# Recognition of a ChrR-like cupin protein by a minibinder

A tryptophan stands out among the leucines and alanines of one helix in the target, a bacterial ChrR-like cupin domain-containing protein. An extended loop leads into that helix, and a strand rich in leucine and valine lies further along the chain.

Target sequence: MNRNQAESLAGDYVLGTLSGSELTEFEAALAGNPGLRQQVAAWEQRLTPLAVTLSEATPRPALWEAIEAALDAAGPPATVTVRAQEGEWRTLAPGVAVKLLLVDQDAGFQSFLLRLAPGCQLPAHDHGALEECLLLEGDMLIGDRYYTVGDYHAALPGSQHAPLSTRNGGLVFLRSELRPELMA

Starting binder, 66 residues: RNIEILRILAAPVRLELPSGEERDYELWVVEYRDLDGLLPFMPYQLIVLVDDDDEITWPEVEPAPR

Modelled complex:
């Protein structure tokens, strides 16, 4: 298969005009041919940024069934990214906002950001699992100890620690056990 | 899966096949959240291209644009 043949077949594959034995043979060839997979990706790139005006619409019933099957068949991505501007901030308490980053149901942990207004304090909490925090912006105090950007603090399972506070405001990354109030 | 549908969008598109032939398709975009997934607050979108025989071609999932 030469480059022009591969490009044409890849276009036919992506646009749904391969069928029967041609489709079966092309799909088999994809597994062993990185160049062919690159051609498919190039065709997909040409289609992804379609500059069309999208409008809300209701799919006809048979199409909706196929779309639902495709949603069900979609697997979780191998990696996940949350950009700084993504995710939703929710008010947890006056002066305290939370943004959930990741929920690991299997491990029983979650990762999130806390944004604290200057002078805010979070009371001490009991916890059965390791809690980790990393100061990303501003400052924080845990008991009498003052922390600055880049400082890491961990509370071992079953420990009791002093309330978390800030003088100047702060942004803190945390990983802790699952808590329903953060997941709602 | 516990899926929350946010929006369903569509548009007609005309695409040129490698042969030079033009065909009419429908582009469908389904924005959703996977409430049981690792990123339950992240909107994703399923993009499908539907040909004139109502067949779905290559479904693609990616984060929804802001």
């Amino acid at each position: 298969m030469n480059r022009n043949q591969a490009e044409s077949l890849a276009g036919d594959y992506v646009l749904g005009t391969l069928s029967g034995s041609e489709l079966t043979e092309f799909e088999a060839a994809l597994a062993g041919n990185p160049g062919l997979r690159q051609q498919v990706a190039a065709w997909e790139q040409r289609l992804t940024p379609l500059a069309v005006t999208l409008s809300e619409a209701t799919p006809r019933p048979a199409l909706w069934e196929a779309i639902e099957a495709a949603l069900d068949a979609a697997g979780p991505p191998a990696t996940v990214t949350v950009r700084a501007q993504e995710g939703e901030w929710r008010t947890l308490a006056p002066g305290v906002a939370v943004k959930l980053l990741l929920v690991d149901q299997d491990a029983g942990f979650q990762s999130f950001l806390l944004r604290l207004a200057p002078g805010c304090q979070l009371p001490a909490h009991d916890h059965g699992a390791l809690e980790e925090c990393l100061l990303l912006e501003g400052d924080m105090l845990i008991g009498d100890r003052y922390y600055t950007v880049g400082d890491y603090h961990a509370a071992l399972p079953g420990s009791q620690h002093a309330p978390l506070s800030t003088r100047n405001g702060g942004l803190v990354f945390l990983r802790s056990e699952l808590r329903p109030e953060l997941m709602a | 899966r516990n899926i929350e549908i946010l929006r369903i969008l569509a548009a007609p598109v005309r695409l040129e096949l490698p042969s030079g032939e033009e065909r009419d398709y429908e582009l469908w975009v389904v924005e959703y959240r996977d409430l049981d997934g690792l990123l339950p607050f992240m909107p994703y979108q399923l993009i499908v291209l539907v040909d004139d025989d109502d067949e779905i071609t290559w479904p693609e999932v990616e984060p929804a644009p802001r």

Binding was never measured; all structures and outcomes here were computed by a predictive model.

At the start, the binder's first strand ran along the extended loop, its Ile8 and Ala10 forming backbone hydrogen bonds with target Ala57 and Ser55. Binder Ile5 and Ile8 rested against the tryptophan, Trp64. Below, swapped residues always belong to the binder, and their contact partners to the target. Each step was compared with the best design up to that point, the current lead.

## The helix and its approach loop

Step 1 was Arg1Tyr/Tyr25Phe/Glu26Tyr/Trp28Tyr. Arg1 had hydrogen-bonded to the target's Leu71 backbone, and Tyr25 had grazed Leu15 and Thr17. On the second strand, Glu26 had formed a salt bridge with Arg60, while Trp28 had covered Ala57, Thr58, Pro59 and Leu63. The set was predicted to be strongly deleterious. The binder could not be placed reliably, so its new contacts were unknown. Removing both a charge pair and a broad indole ring was a plausible cause.

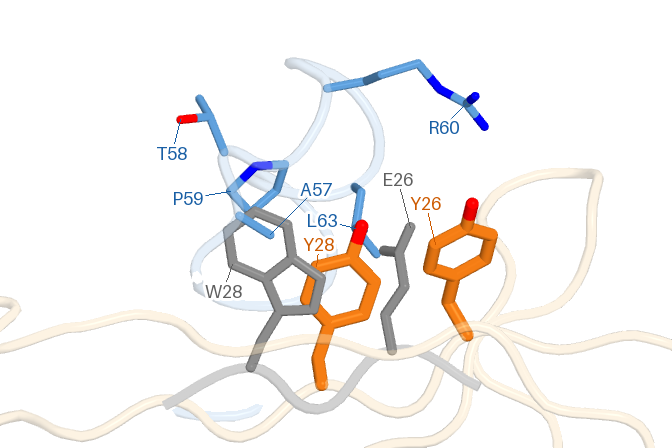
Trp28Tyr and Glu26Tyr beside target Ala57, Pro59, Arg60 and Leu63, with old side chains gray, new ones orange and target residues blue. In every panel, a dashed line is a polar contact in that particular model; the discussion ignores those that don't recur across predictions.

## The loop facing the target's hydrophobic strand

Step 2, Leu35Lys/Gly37Ser/Leu39Arg/Tyr44Arg, altered the binder's central loop and the adjoining third strand. Leu39 had rested on target Val80 and Val82, Gly37 and Tyr44 had only brushed Val103 and Val80, respectively, and Leu35 had lacked a partner. The result was a better predicted binder and became the current lead. In a shifted pose, Arg39 kept both valine contacts and hydrogen-bonded to the backbone of Leu100 and Leu101. Lys35 made a backbone hydrogen bond to Gln105, while Ser37 and Arg44 touched the target lightly. Arginine probably suited position 39 because its aliphatic stem can pack while its tip donates hydrogen bonds, although no swap was tested alone.

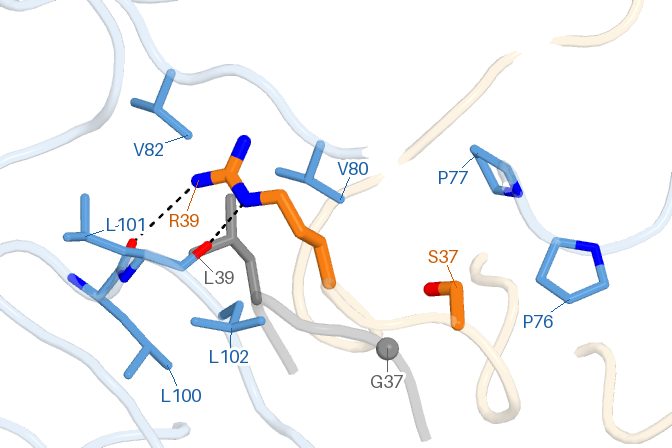
Leu39Arg and Gly37Ser with target Pro76, Pro77, Val80, Val82, Leu100 and Leu101.

In step 3, Asp36Glu/Arg39Lys/Val61Thr replaced that arginine, along with Asp36, which had skimmed target Pro76, and Val61, which had skimmed Glu7 and Arg46. These swaps were predicted to destabilize the complex. Lys39 merely grazed Val103, the other new residues found no partner, and binder Leu38 lost its backbone pairing with Val103. Positive charge alone apparently could not replace arginine's reach and multiple hydrogen-bond donors.

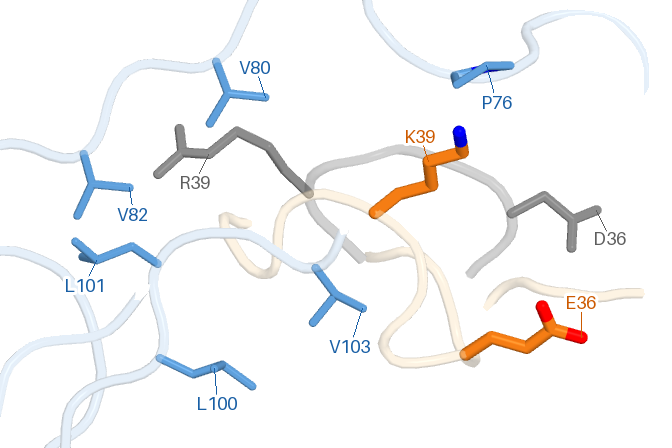
Arg39Lys and Asp36Glu with target Pro76, Val80, Val82, Leu101 and Val103.

Step 4 introduced Arg14Glu/Leu38Asn/Phe41Leu. Besides pairing with the target backbone, Leu38 had nestled against Val80, Leu102 and Asp104. Phe41 had lain on Leu100 and Val103, and Arg14 had brushed Arg46. The variant was inferior by the score. Asn38 moved to Gln105 and Met183, Leu41 made no lasting contact, and Glu14 just reached Leu50. The loop had probably given up too much nonpolar surface to stay seated on the strand.

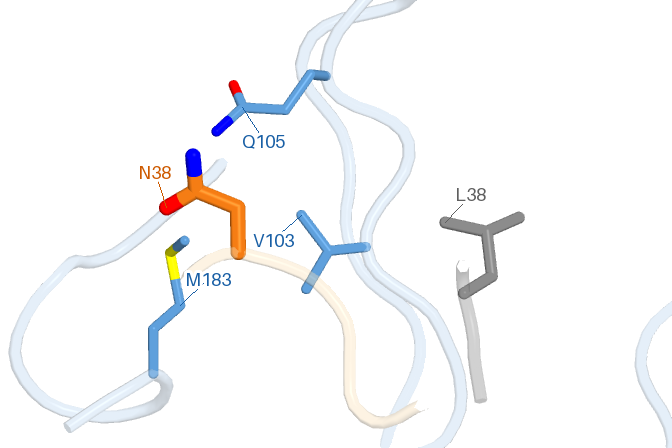
Leu38Asn with target Val103, Gln105 and Met183, the old binder overlaid on the new pose.

Step 5, Leu38Asn/Phe41Ser/Glu62Asp, changed the same two strand-facing residues and the unengaged Glu62. It gave a poorer predicted binder. Asn38 hydrogen-bonded to target Gln105, but Ser41 and Asp62 had no steady partners. The new polar bond seemed a poor exchange for hydrophobic burial and backbone pairing.

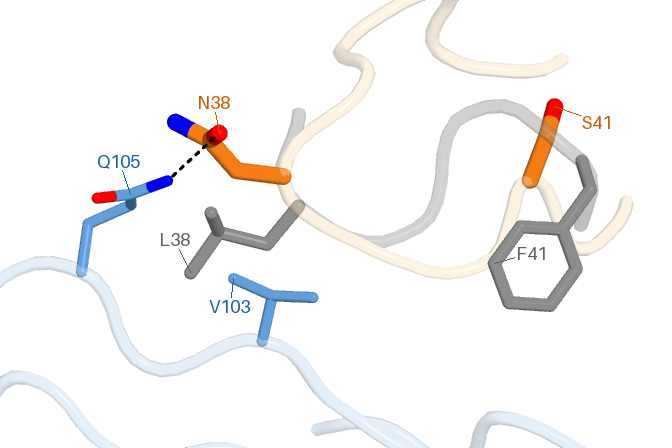
Leu38Asn and Phe41Ser with target Val103 and Gln105, the old binder overlaid on the new pose.

Ala10Pro/Leu38Ile/Pro40Thr made up step 6. Ala10 and Leu38 had paired with the backbones of target Ser55 and Val103, and Pro40 had leaned on Val103. The predicted effect was deleterious. Pro10 lay against Glu56 and Ala57, Ile38 against Leu102 and Asp104, and Thr40 against Val80, but both backbone pairings disappeared, a likely source of the penalty. Proline has no amide hydrogen to donate, and isoleucine's branch near the backbone may have distorted the loop.

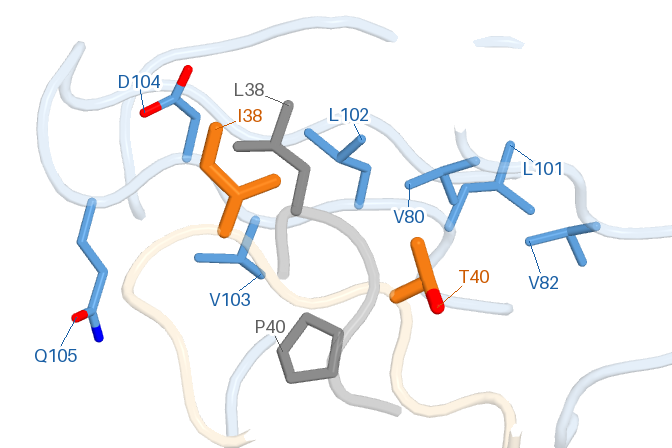
Leu38Ile and Pro40Thr with target Val80, Leu102, Val103 and Asp104.

Step 7 combined Trp28Ser/Phe41Trp/Met42His/Ile47Gln. Trp28 had spanned the target's approach loop and Leu63, Phe41 had covered Leu100 and Val103, Ile47 had met Asp12, and Met42 had been free. By the score, this design was far inferior. Trp41 spread across Leu100 through Val103, but Ser28 retained only Leu63, and neither His42 nor Gln47 engaged. Binder Ile8 also left target Trp64. Losing the large ring at position 28 may have outweighed any gain at the strand.

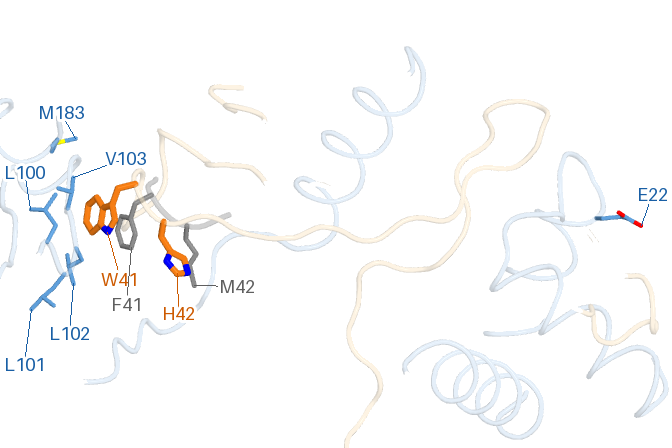
Phe41Trp and Met42His with target Leu100, Leu101, Leu102 and Val103.

## The binder's sheet and flanking loops

Step 8 was Ile8Val/Leu38Pro/Arg44Tyr. Ile8 had touched target Pro59 and Trp64, Leu38 had sat on the hydrophobic strand, and Arg44 had grazed Gly75 and Pro77. The combination was predicted to destabilize the complex. Val8 and Pro38 kept their backbone bonds but lost Trp64 and Asp104, respectively, while Tyr44 settled on Pro77. Binder Arg39 lost its bond to Leu101. Shorter side chains and a stiffer loop may both have loosened the fit.

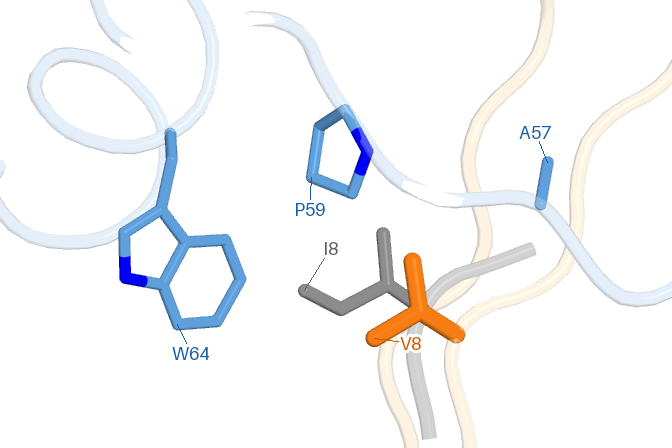
Ile8Val with target Ala57, Pro59 and Trp64.

In step 9, Arg14Leu/Arg39Glu/Glu60Tyr/Glu62Asp reversed the charge of the arginine bonded to target Leu100 and Leu101; the other three residues had made faint contact at most. A poorer predicted binder resulted. Tyr60 reached Glu44, but Glu39 held only Val80. A carboxylate cannot donate hydrogen bonds to backbone carbonyls, which probably contributed.

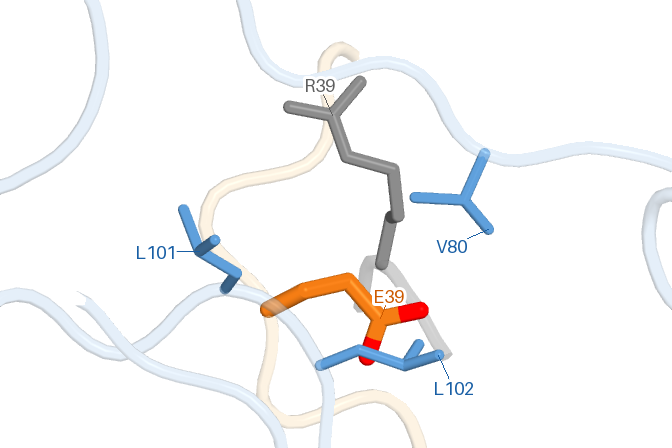
Arg39Glu with target Val80, Leu101 and Leu102, the old binder overlaid on the new pose.

Step 10 brought Leu15Thr/Leu27Tyr/Ile56Leu/Ala64Ser. Binder Leu15 had contacted target Arg46 and Leu47, Leu27 had met target Leu15 and Leu54, and Ile56 had rested on Leu63. Ala64 had been free. The swaps were predicted to be deleterious. Tyr27 reached Leu47, Pro49 and Leu54, Thr15 scarcely met Arg46, and Leu56 moved to Ala66. Binder Val13 and Val29 parted from Leu50 and Leu54, suggesting that the reshaped sheet matched these target leucines less well.

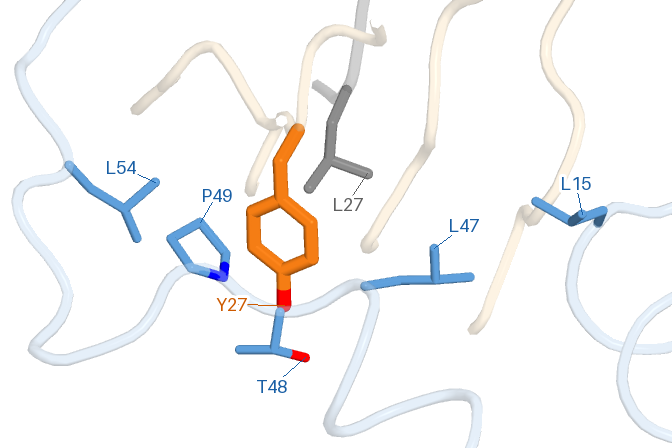
Leu27Tyr with target Leu15, Leu47, Pro49 and Leu54.

Step 11, Ile3Phe/Met42His/Ala64Gln, changed positions whose only contact had been a light one between Ile3 and target Leu71. The design scored as inferior to the current lead. Phe3 gained packing with Leu71 and Asp72, and His42 with Val82 and Glu86. However, the pose moved, and binder Lys35 and Leu38 lost their backbone bonds, which may have been worth more than the added surface.

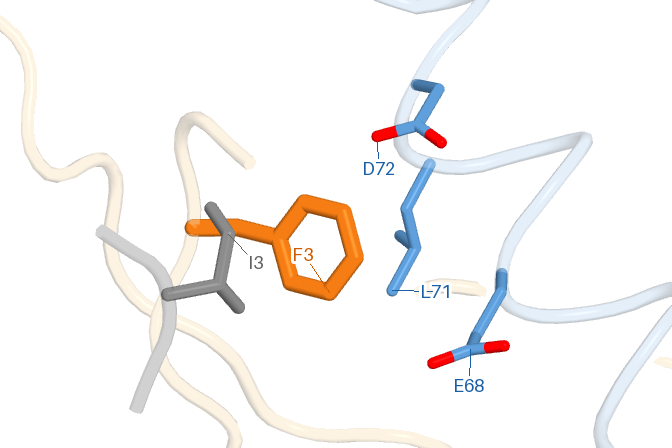
Ile3Phe with target Glu68, Leu71 and Asp72.

Leu38Gln/Asp54Leu/Val61Met followed in step 12. Leu38 had packed against target Val80, Leu102 and Asp104, Asp54 on the fourth strand had formed a salt bridge with Arg60, and Val61 had made only glancing contacts. The set was predicted to destabilize the complex severely. Gln38 kept the backbone bond to Val103 without the packing, and Leu54 and Met61 found no steady partners. Weakening two separate anchors at once could explain the size of the loss.

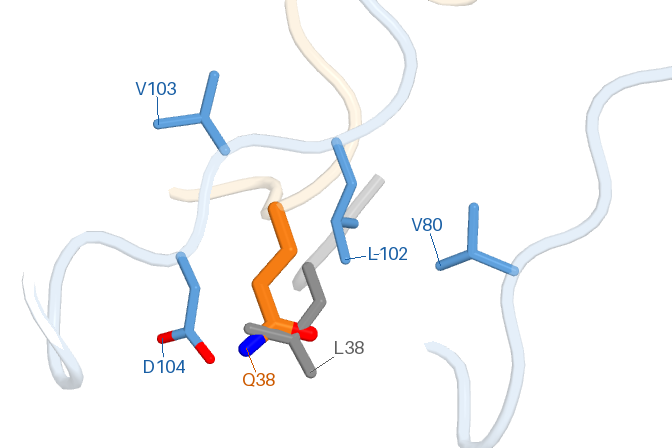
Leu38Gln with target Val80, Leu102, Val103 and Asp104.

## The binder's tail and central loop

Step 13 was Trp28Phe/Gln45Arg/Pro59Val/Val61Arg. Trp28 had bridged the target's approach loop and helix. Gln45 had brushed Thr17, and the tail's Pro59 and Val61 had lightly touched residues including Glu7. This was a poorer predicted binder. Phe28 kept target Pro59 and Leu63 but lost Ala57 and Thr58, and the salt bridge from binder Glu26 to Arg60 broke. Val59 and Arg61 moved to Ala70 and Ala74. As with tyrosine and serine, a smaller residue at position 28 seemed unable to replace the indole, though other swaps accompanied it each time.

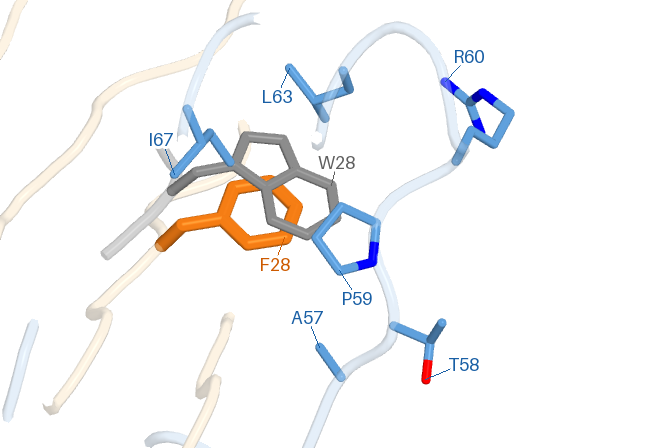
Trp28Phe with target Ala57, Thr58, Pro59, Arg60 and Leu63.

Step 14, Pro59Ser/Glu60Lys/Glu62Gln, was confined to the tail. Binder Pro59 had skimmed target Glu7 and Trp43, Glu60 had skimmed Glu7, and Glu62 had been free. The change was predicted to be neutral and was not kept. None of the new residues engaged steadily, although binder Leu17, Pro18 and Tyr25 gained contacts. The tail apparently had little to lose at these positions.

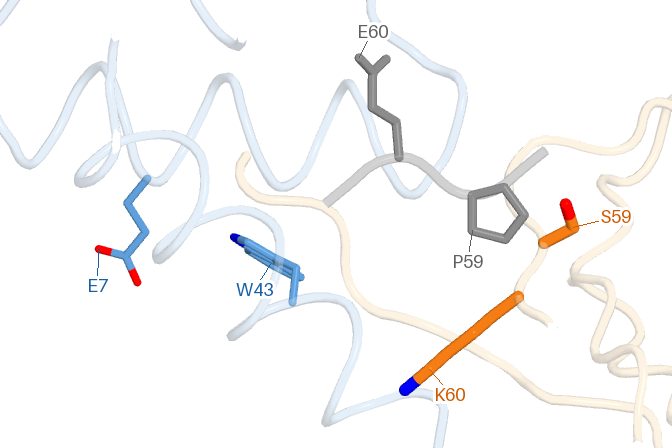
Pro59Ser and Glu60Lys with target Glu7 and Trp43.

Step 15 applied Phe41Trp/Met42Glu/Glu60Lys to the current lead, still that of step 2. Phe41 had covered target Leu100 and Val103, Met42 had lacked a partner, and Glu60 had grazed Glu7. The swaps were predicted to be beneficial, and this design became the current lead. Trp41 stretched over Leu100 through Val103, while Glu42 stayed free. Lys60 lay against Tyr13 and Val14 and paired with the Val14 backbone. The larger ring plausibly helped now that Trp28, absent in step 7, was intact. Lys60 had made no such contacts in step 14, so its role seemed to depend on context, and neither swap could take sole credit.

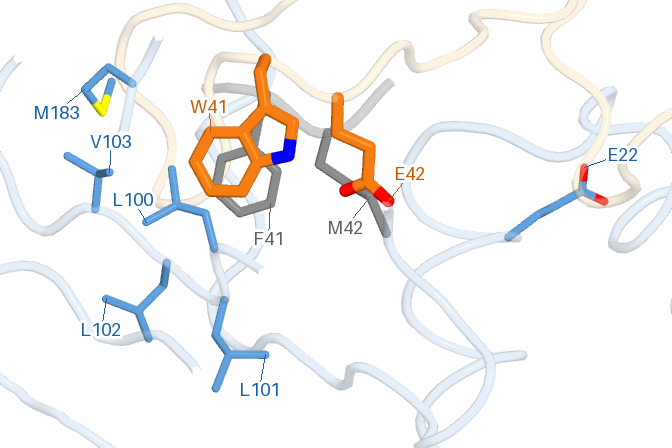
Phe41Trp and Met42Glu with target Leu100, Leu101, Leu102 and Val103.

Step 16 tried Leu38Tyr/Arg44Lys/Ala64Leu. Leu38 had contacted target Val80 and Asp104 and paired with Val103, Arg44 had rested on Pro77, and Ala64 had been unengaged. The predicted effect was neutral, leaving the current lead in place. Tyr38 kept the backbone bond and packed against Leu102 and Asp104. Lys44 lost Pro77, while Leu64 found Pro49. Gains and losses probably canceled, with tyrosine supplying enough nonpolar surface to stand in for leucine.

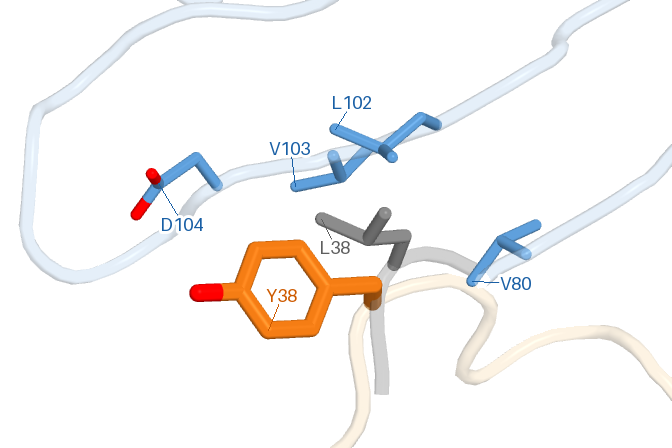
Leu38Tyr with target Val80, Leu102, Val103 and Asp104.

## The interface as a whole

The best design came from step 15 and was a far better predicted binder than the start. It carried Leu35Lys/Gly37Ser/Leu39Arg/Tyr44Arg together with Phe41Trp/Met42Glu/Glu60Lys.

Final sequence: RNIEILRILAAPVRLELPSGEERDYELWVVEYRDKDSLRPWEPRQLIVLVDDDDEITWPKVEPAPR

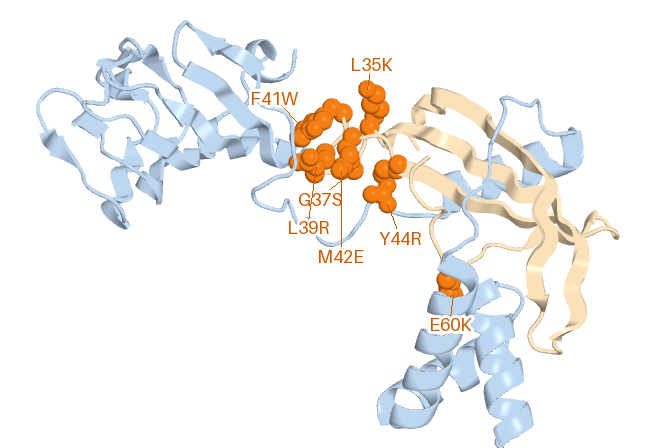
The final complex, with the target pale blue, the binder pale orange and side chains that differ from the start as orange spheres.

Because swaps always came in groups, preferences at single positions remained inferences. Along the target's approach loop and helix, the predictions favored a binder with backbone pairing at positions 8 and 10, an isoleucine at 8 that reached Trp64, tryptophan at 28, and acidic residues at 26 and 54 facing Arg60. At the hydrophobic strand, they favored leucine at 38, with tyrosine tolerated, arginine at 39 to combine packing with hydrogen bonding, and a large aromatic, preferably tryptophan, at 41. In the tail, lysine at 60 could add a contact with target Tyr13 and Val14.

The predictions disfavored designs that shrank binder positions 8, 28 or 41, put an amide side chain, isoleucine or proline at 38, substituted lysine or glutamate at 39, or removed a partner of target Arg60. They also weighed against new peripheral packing that came at the expense of the central loop's backbone hydrogen bonds.